The target is a response regulator receiver domain-containing protein from unclassified Massilia.

Target sequence: MSSSPHRIALVENDLPTNRALARLLRAHGYAVDAFVSAEQLLTLAPGATFDCLLLDIDLDGMSGLALQEMLVHQGDRTPVIFITGRDHPEARQRATRLGCSSFLCKPVSSALLVAAIRSATAGLPLH

Starting nanobody, numbered sequentially along the chain: DVQLQASGGGSVQAGGSLRLSCVASQNISRLVSMGWYRQVPGSQRERVALIVRFIKEYAGSVEGRFTISRDNAKNSIYLQMNNLKPEDSAVYYCRAIGPTTYWGQGTQVTVSS

Backbone model:
Amino acid sequence: MSSSPHRIALVENDLPTNRALARLLRAHGYAVDAFVSAEQLLTLAPGATFDCLLLDIDLDGMSGLALQEMLVHQGDRTPVIFITGRDHPEARQRATRLGCSSFLCKPVSSALLVAAIRSATAGLPLH
Amino acid sequence: DVQLQASGGGSVQAGGSLRLSCVASQNISRLVSMGWYRQVPGSQRERVALIVRFIKEYAGSVEGRFTISRDNAKNSIYLQMNNLKPEDSAVYYCRAIGPTTYWGQGTQVTVSS
Repeated sequence: MSSSPHRIALVENDLPTNRALARLLRAHGYAVDAFVSAEQLLTLAPGATFDCLLLDIDLDGMSGLALQEMLVHQGDRTPVIFITGRDHPEARQRATRLGCSSFLCKPVSSALLVAAIRSATAGLPLH
Repeated sequence: DVQLQASGGGSVQAGGSLRLSCVASQNISRLVSMGWYRQVPGSQRERVALIVRFIKEYAGSVEGRFTISRDNAKNSIYLQMNNLKPEDSAVYYCRAIGPTTYWGQGTQVTVSS
């Protein structure tokens, strides 16, 4: 076993939720970089390579949808999974048009989250 | 250590317009995002408009009526507010986001019927 685990970027502004999700994902064997805002990810990890982005839509600065739009515009094809406390049809439609891998509503079970990540990273090599 | 000064608030009749300005004490070209938030008493502060490089993002309730813009030479952002409604009455705050968050002082907007 010489490969490294899949690397996830997590963006969630609620610190308790951020820490709980990061802990859950690490317990399932993922490498997790956790950020409290989209702006923090853009500042601290410019050009970083992730196997999947796990984004809250309802961030209090730049939204997760706006972040995905920026990445798509730049040609970044990293899979995106949205997690939201709000299942609003407009947000789901926009996420779908931008090509998200999954759109999950809070509260999300660990089984659903891990399954979504496995689906999004299917066929990606380990590091 | 970024200081933000918001101005341009006031009273206006419904259907009118106002232009808010926010001047930063330092060069804003290095900030990731800047925007406008508003708060009515007893409510949480809500995002109104945000600008990140070429992307502009608006609250659904103001889309088509409000326009955010940036002038890096003047270290300023602006909010053009057209077709104002009584629901738009609030204290408006300028915000800049980089590694940390900076808030300006509020400016009152009052829209009468």

All structures and binding effects described here are computed predictions, not measurements.

## Serine at 101

Is the variant with T to S at position 101, in the binder's CDR3, predicted to improve on the starting design?

Result: Yes, an improvement. Neither side chain holds a steady contact with the target. A salt bridge appears elsewhere, between binder E57 and target R94, but the contacts do not explain how removing a methyl group brings this about. The S101 variant becomes the reference, the design to beat.

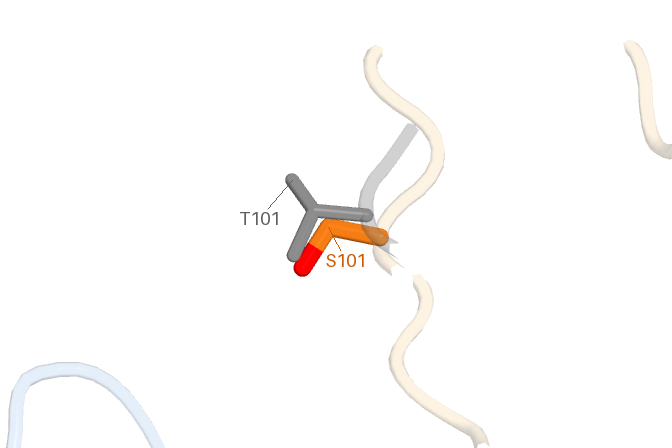
T to S at position 101, with the old side chain gray and the new one orange; target residues, blue in close-ups, are too distant to appear. Throughout, dashed lines are the polar contacts of just the one model drawn; the text follows the consensus of the predictions, so the two can differ.

## Glycine at 95

Is the variant with R to G at position 95, in CDR3, a stronger binder?

Result: No, it is predicted to be far weaker. Binder R95 forms a salt bridge with target loop residue D60 and a hydrogen bond to its backbone. Glycine has no side chain to supply either, which probably accounts for the loss.

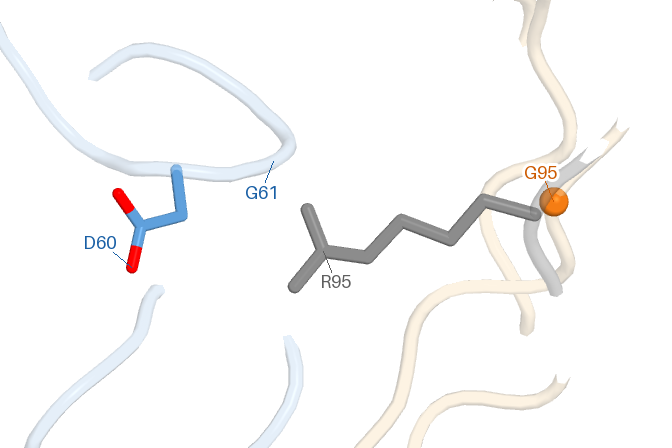
R to G at position 95, with target D60 and G61.

## Phenylalanine at 50

Consider L to F at position 50, in CDR2. Does it raise, lower or preserve binding?

Result: It lowers predicted binding sharply. Both side chains rest against target G61 and M62, but with phenylalanine, binder V52 loses target M70 and binder R95 loses its hydrogen bond to the target D60 backbone. The larger ring may push neighboring contacts out of place.

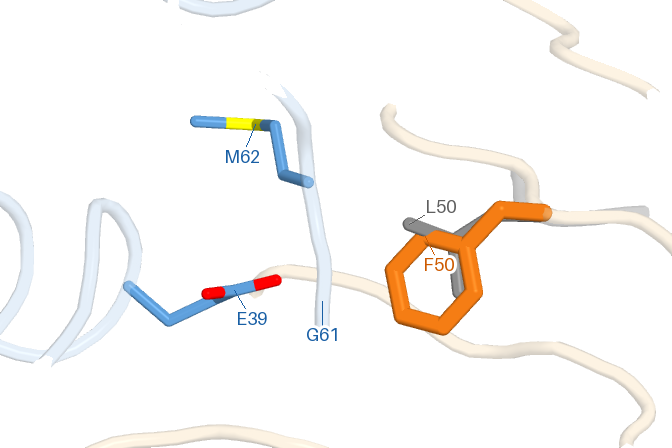
L to F at position 50, with target E39, G61 and M62.

## Alanine at 52

Would you expect V to A at position 52, in CDR2, to improve on the reference?

Result: Yes, a predicted improvement. Valine touches target M62 and M70, while alanine reaches only M62. The lost contact does not explain the gain, though a smaller side chain may let CDR2 settle more comfortably against the methionines. The reference now carries A52 and S101.

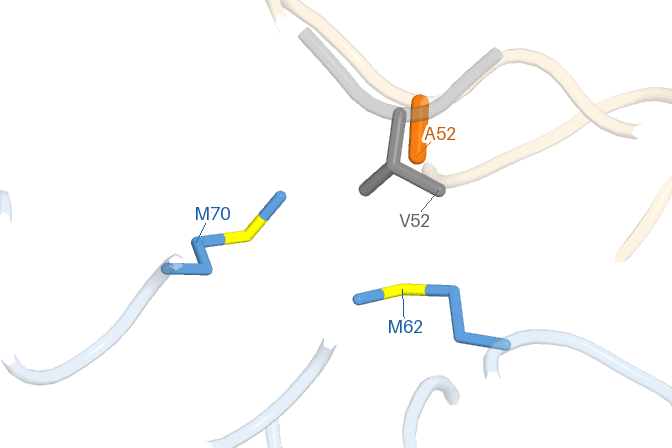
V to A at position 52, with target M62 and M70.

## Tryptophan at 54

Does F to W at position 54, in CDR2, make a stronger binder?

Result: No, it is predicted to bind about as well. Either aromatic side chain lies against M70 and H73 on a target helix. The larger ring finds no new partner, so phenylalanine seems sufficient, and the reference keeps it.

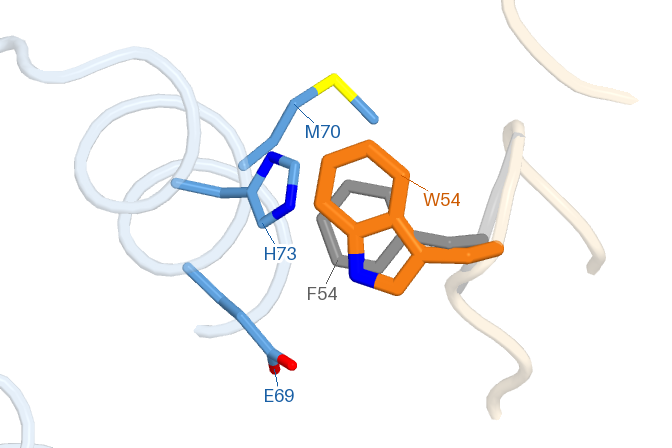
F to W at position 54, with target E69, M70 and H73.

## Threonine at 33

Consider S to T at position 33, in CDR1. Does binding rise, fall or hold?

Result: Predicted binding falls. Threonine keeps serine's hydrogen bond and packing with target E39. Binder R47 gains a hydrogen bond to the target L59 backbone, but binder L50 and A52 both lose target M62. The added methyl group may shift the binder away from that methionine.

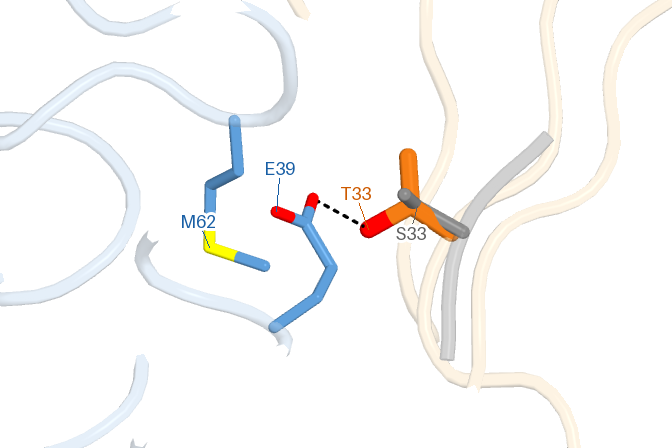
S to T at position 33, with target E39 and M62.

## Aspartate at 98

Is G to D at position 98, in CDR3, predicted to be an improvement?

Result: No, roughly equal. Glycine only grazes target S37, E39, Q40 and T43, and aspartate just brushes T43. Neighboring binder P99 gains contact with target E39 and Q40, without evident benefit. The reference keeps G98.

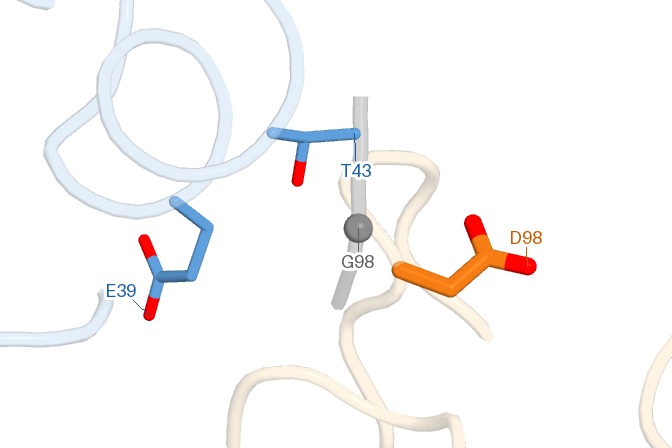
G to D at position 98, with target E39 and T43.

## Leucine at 57

Is the variant with E to L at position 57, in CDR2, a stronger binder?

Result: No, it is modelled as far weaker. Glutamate hydrogen-bonds to both the backbone and side chain of target S63 and leans on target A66. Nonpolar leucine keeps only the A66 contact. Binder L50 and A52 also lose target M62, and binder R95 loses its bond to the target D60 backbone, suggesting that glutamate helps seat the binder along this whole loop.

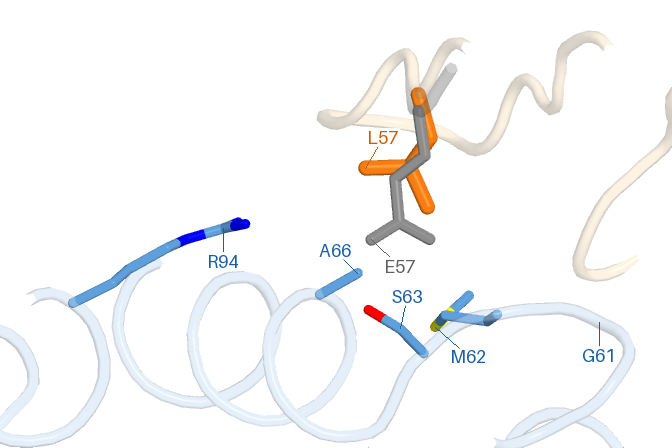
E to L at position 57, with target G61, M62, S63, A66 and R94.

## Alanine at 98

Consider G to A at position 98, in CDR3. Does it raise, lower or preserve binding?

Result: It preserves predicted binding. Alanine makes no lasting target contact, while binder P99 again picks up target E39 and Q40. With both aspartate and alanine tolerated, this position appears peripheral. The reference is unchanged.

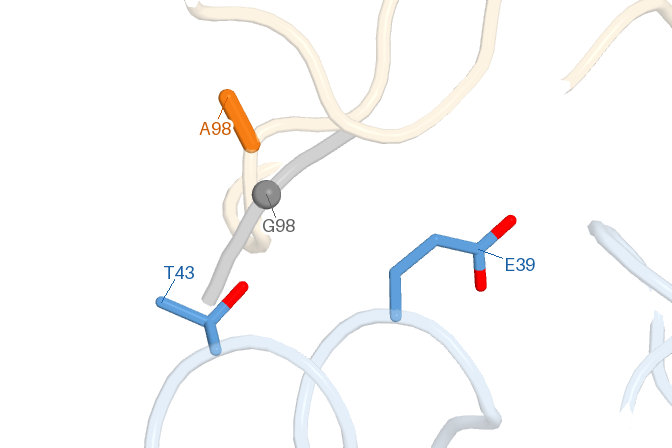
G to A at position 98, with target E39 and T43.

## Asparagine at 95

Would you expect R to N at position 95, in CDR3, to improve on the reference?

Result: No, a large predicted step backward. The variant cannot be placed reliably on the target, so its contacts are unknown. Asparagine can form hydrogen bonds, but it is short and neutral, and probably cannot replace arginine's hold on target D60.

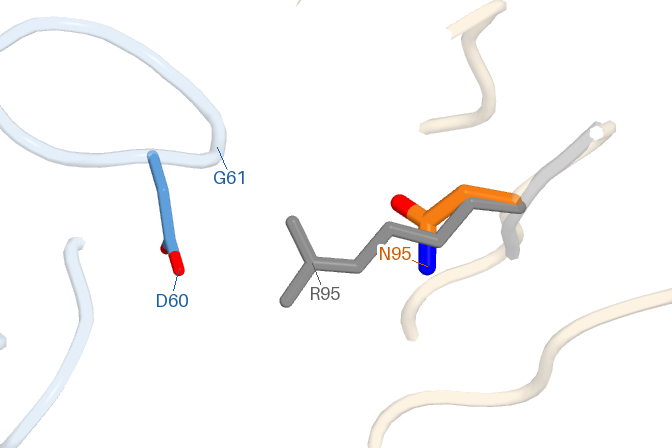
R to N at position 95, laid onto the reference pose, with target D60 and G61.

## Histidine at 95

Does R to H at position 95 make a stronger binder?

Result: No, predicted binding is much weaker, and no dependable bound arrangement emerges. Histidine is shorter than arginine and mostly uncharged at neutral pH. Taken with glycine and asparagine, it suggests that target D60 favors a long, positively charged partner here.

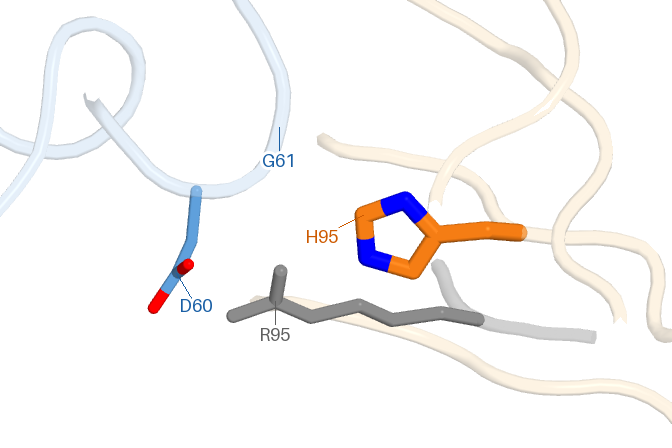
R to H at position 95, with target D60 and G61.

## Lysine at 57

Consider E to K at position 57, in CDR2. Does binding rise, fall or hold?

Result: Predicted binding falls steeply, and the binder's placement becomes uncertain. Glutamate accepts hydrogen bonds from target S63, whereas lysine's charged amine can only donate them. Its positive charge may also be unwelcome near target R94.

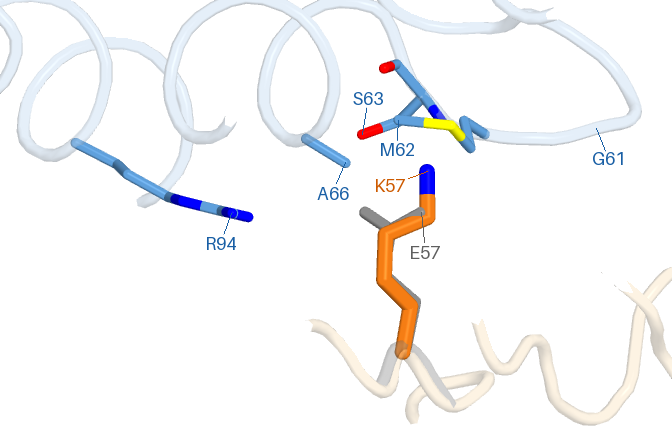
E to K at position 57, laid onto the reference pose, with target G61, M62, S63, A66 and R94.

## Phenylalanine at 97

Is I to F at position 97, in CDR3, predicted to improve on the reference?

Result: No, roughly equal. Isoleucine rests on target E39, and phenylalanine extends that contact to D60 and G61. However, binder R95 loses both its salt bridge and its hydrogen bond with target D60. The wider packing may offset those losses. The reference keeps I97.

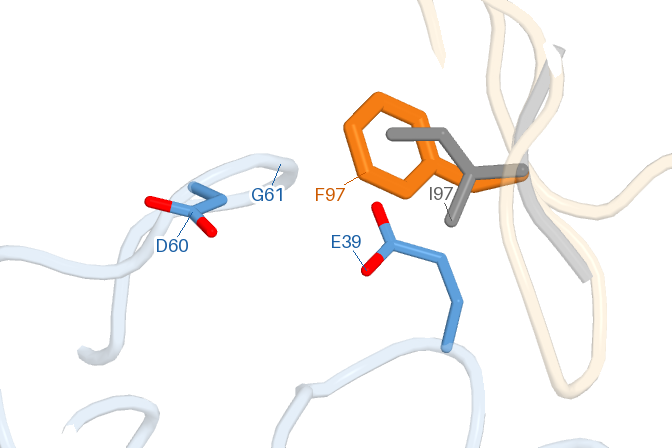
I to F at position 97, with target E39, D60 and G61.

## Valine at 57

Is the variant with E to V at position 57, in CDR2, a stronger binder?

Result: No, it is predicted to be far weaker, with no trustworthy model of the complex. Valine's side chain cannot accept hydrogen bonds from target S63. Leucine and lysine share that limitation, making it a likely common cause of all three losses.

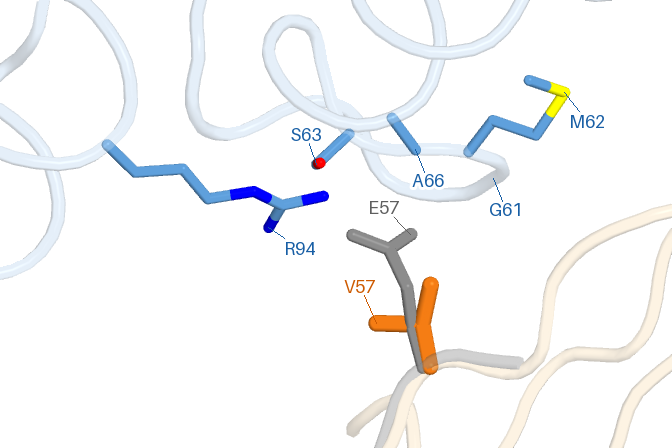
E to V at position 57, laid onto the reference pose, with target G61, M62, S63, A66 and R94.

## Lysine at 50

Consider L to K at position 50, in CDR2. Does it raise, lower or preserve binding?

Result: It greatly lowers predicted binding, and the binder finds no clear position on the target. Leucine offers a nonpolar surface to target G61 and M62, where burying lysine's charge is probably costly. Alongside the phenylalanine result, this suggests that both shape and hydrophobicity matter.

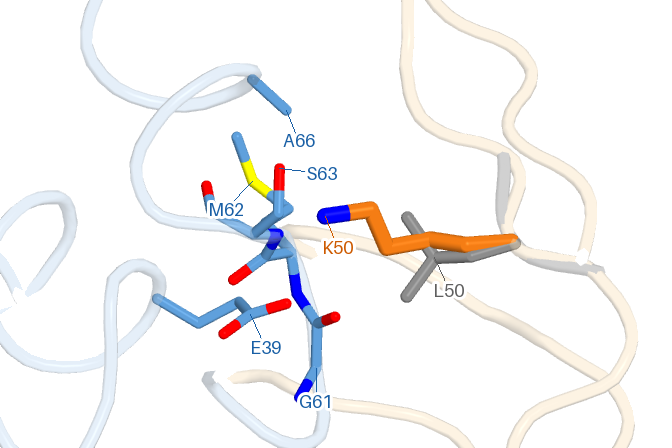
L to K at position 50, laid onto the reference pose, with target E39, G61, M62, S63 and A66.

## Leucine at 33

Would you expect S to L at position 33, in CDR1, to be an improvement?

Result: No, a large predicted step backward, with the bound geometry left unresolved. Leucine adds bulk and lacks the hydroxyl that bonds to target E39. Since even threonine, which keeps the bond, does worse than serine, space here is probably tight.

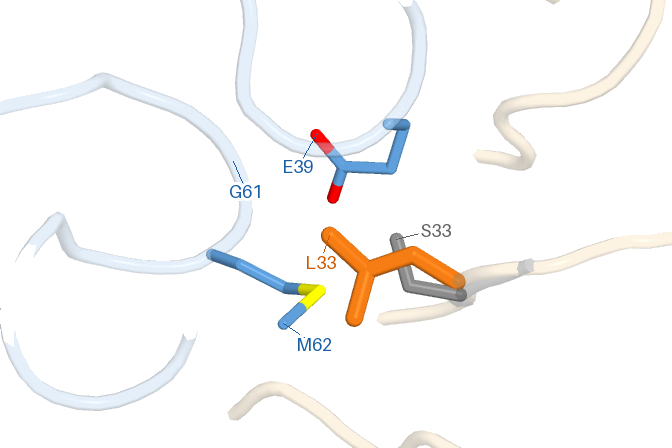
S to L at position 33, laid onto the reference pose, with target E39, G61 and M62.

## What the predictions favor

The best design combines T to S at position 101 with V to A at position 52. It is predicted to bind far better than the starting design, and its interface is modelled with confidence.

Final sequence: DVQLQASGGGSVQAGGSLRLSCVASQNISRLVSMGWYRQVPGSQRERVALIARFIKEYAGSVEGRFTISRDNAKNSIYLQMNNLKPEDSAVYYCRAIGPTSYWGQGTQVTVSS

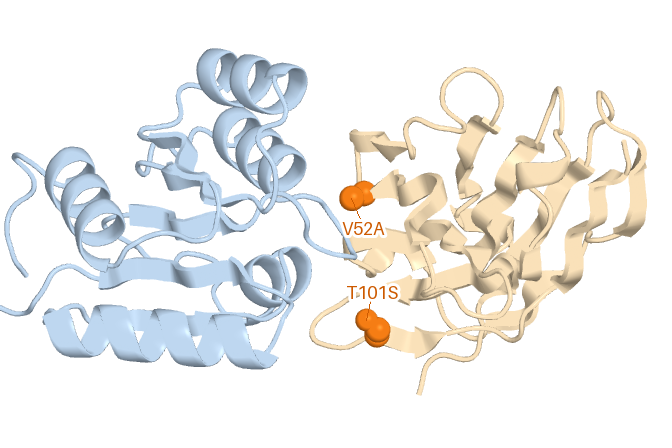
The final complex, with the target pale blue, the binder pale orange and the changed side chains, A52 and S101, as orange spheres.

The predictions favor a binder that grips the target loop from D60 to S63. That calls for arginine at binder position 95 to pair with target D60, glutamate at 57 to accept hydrogen bonds from target S63, and leucine at 50 to cover target G61 and M62. Binder framework residues Y37 and R47, not varied here, add hydrogen bonds to this loop's backbone.

Around the loop, the predictions favor serine's small hydroxyl-bearing side chain at binder position 33 for target E39, alanine over valine at 52 beside target M62, and either phenylalanine or tryptophan at 54 against target M70 and H73. Binder positions 97 and 98 tolerate the changes tried, and serine is preferred at 101 without directly touching the target. The changes to avoid are extra bulk at 33 or 50, a charge at 50, and loss of the carboxylate at 57 or the arginine at 95.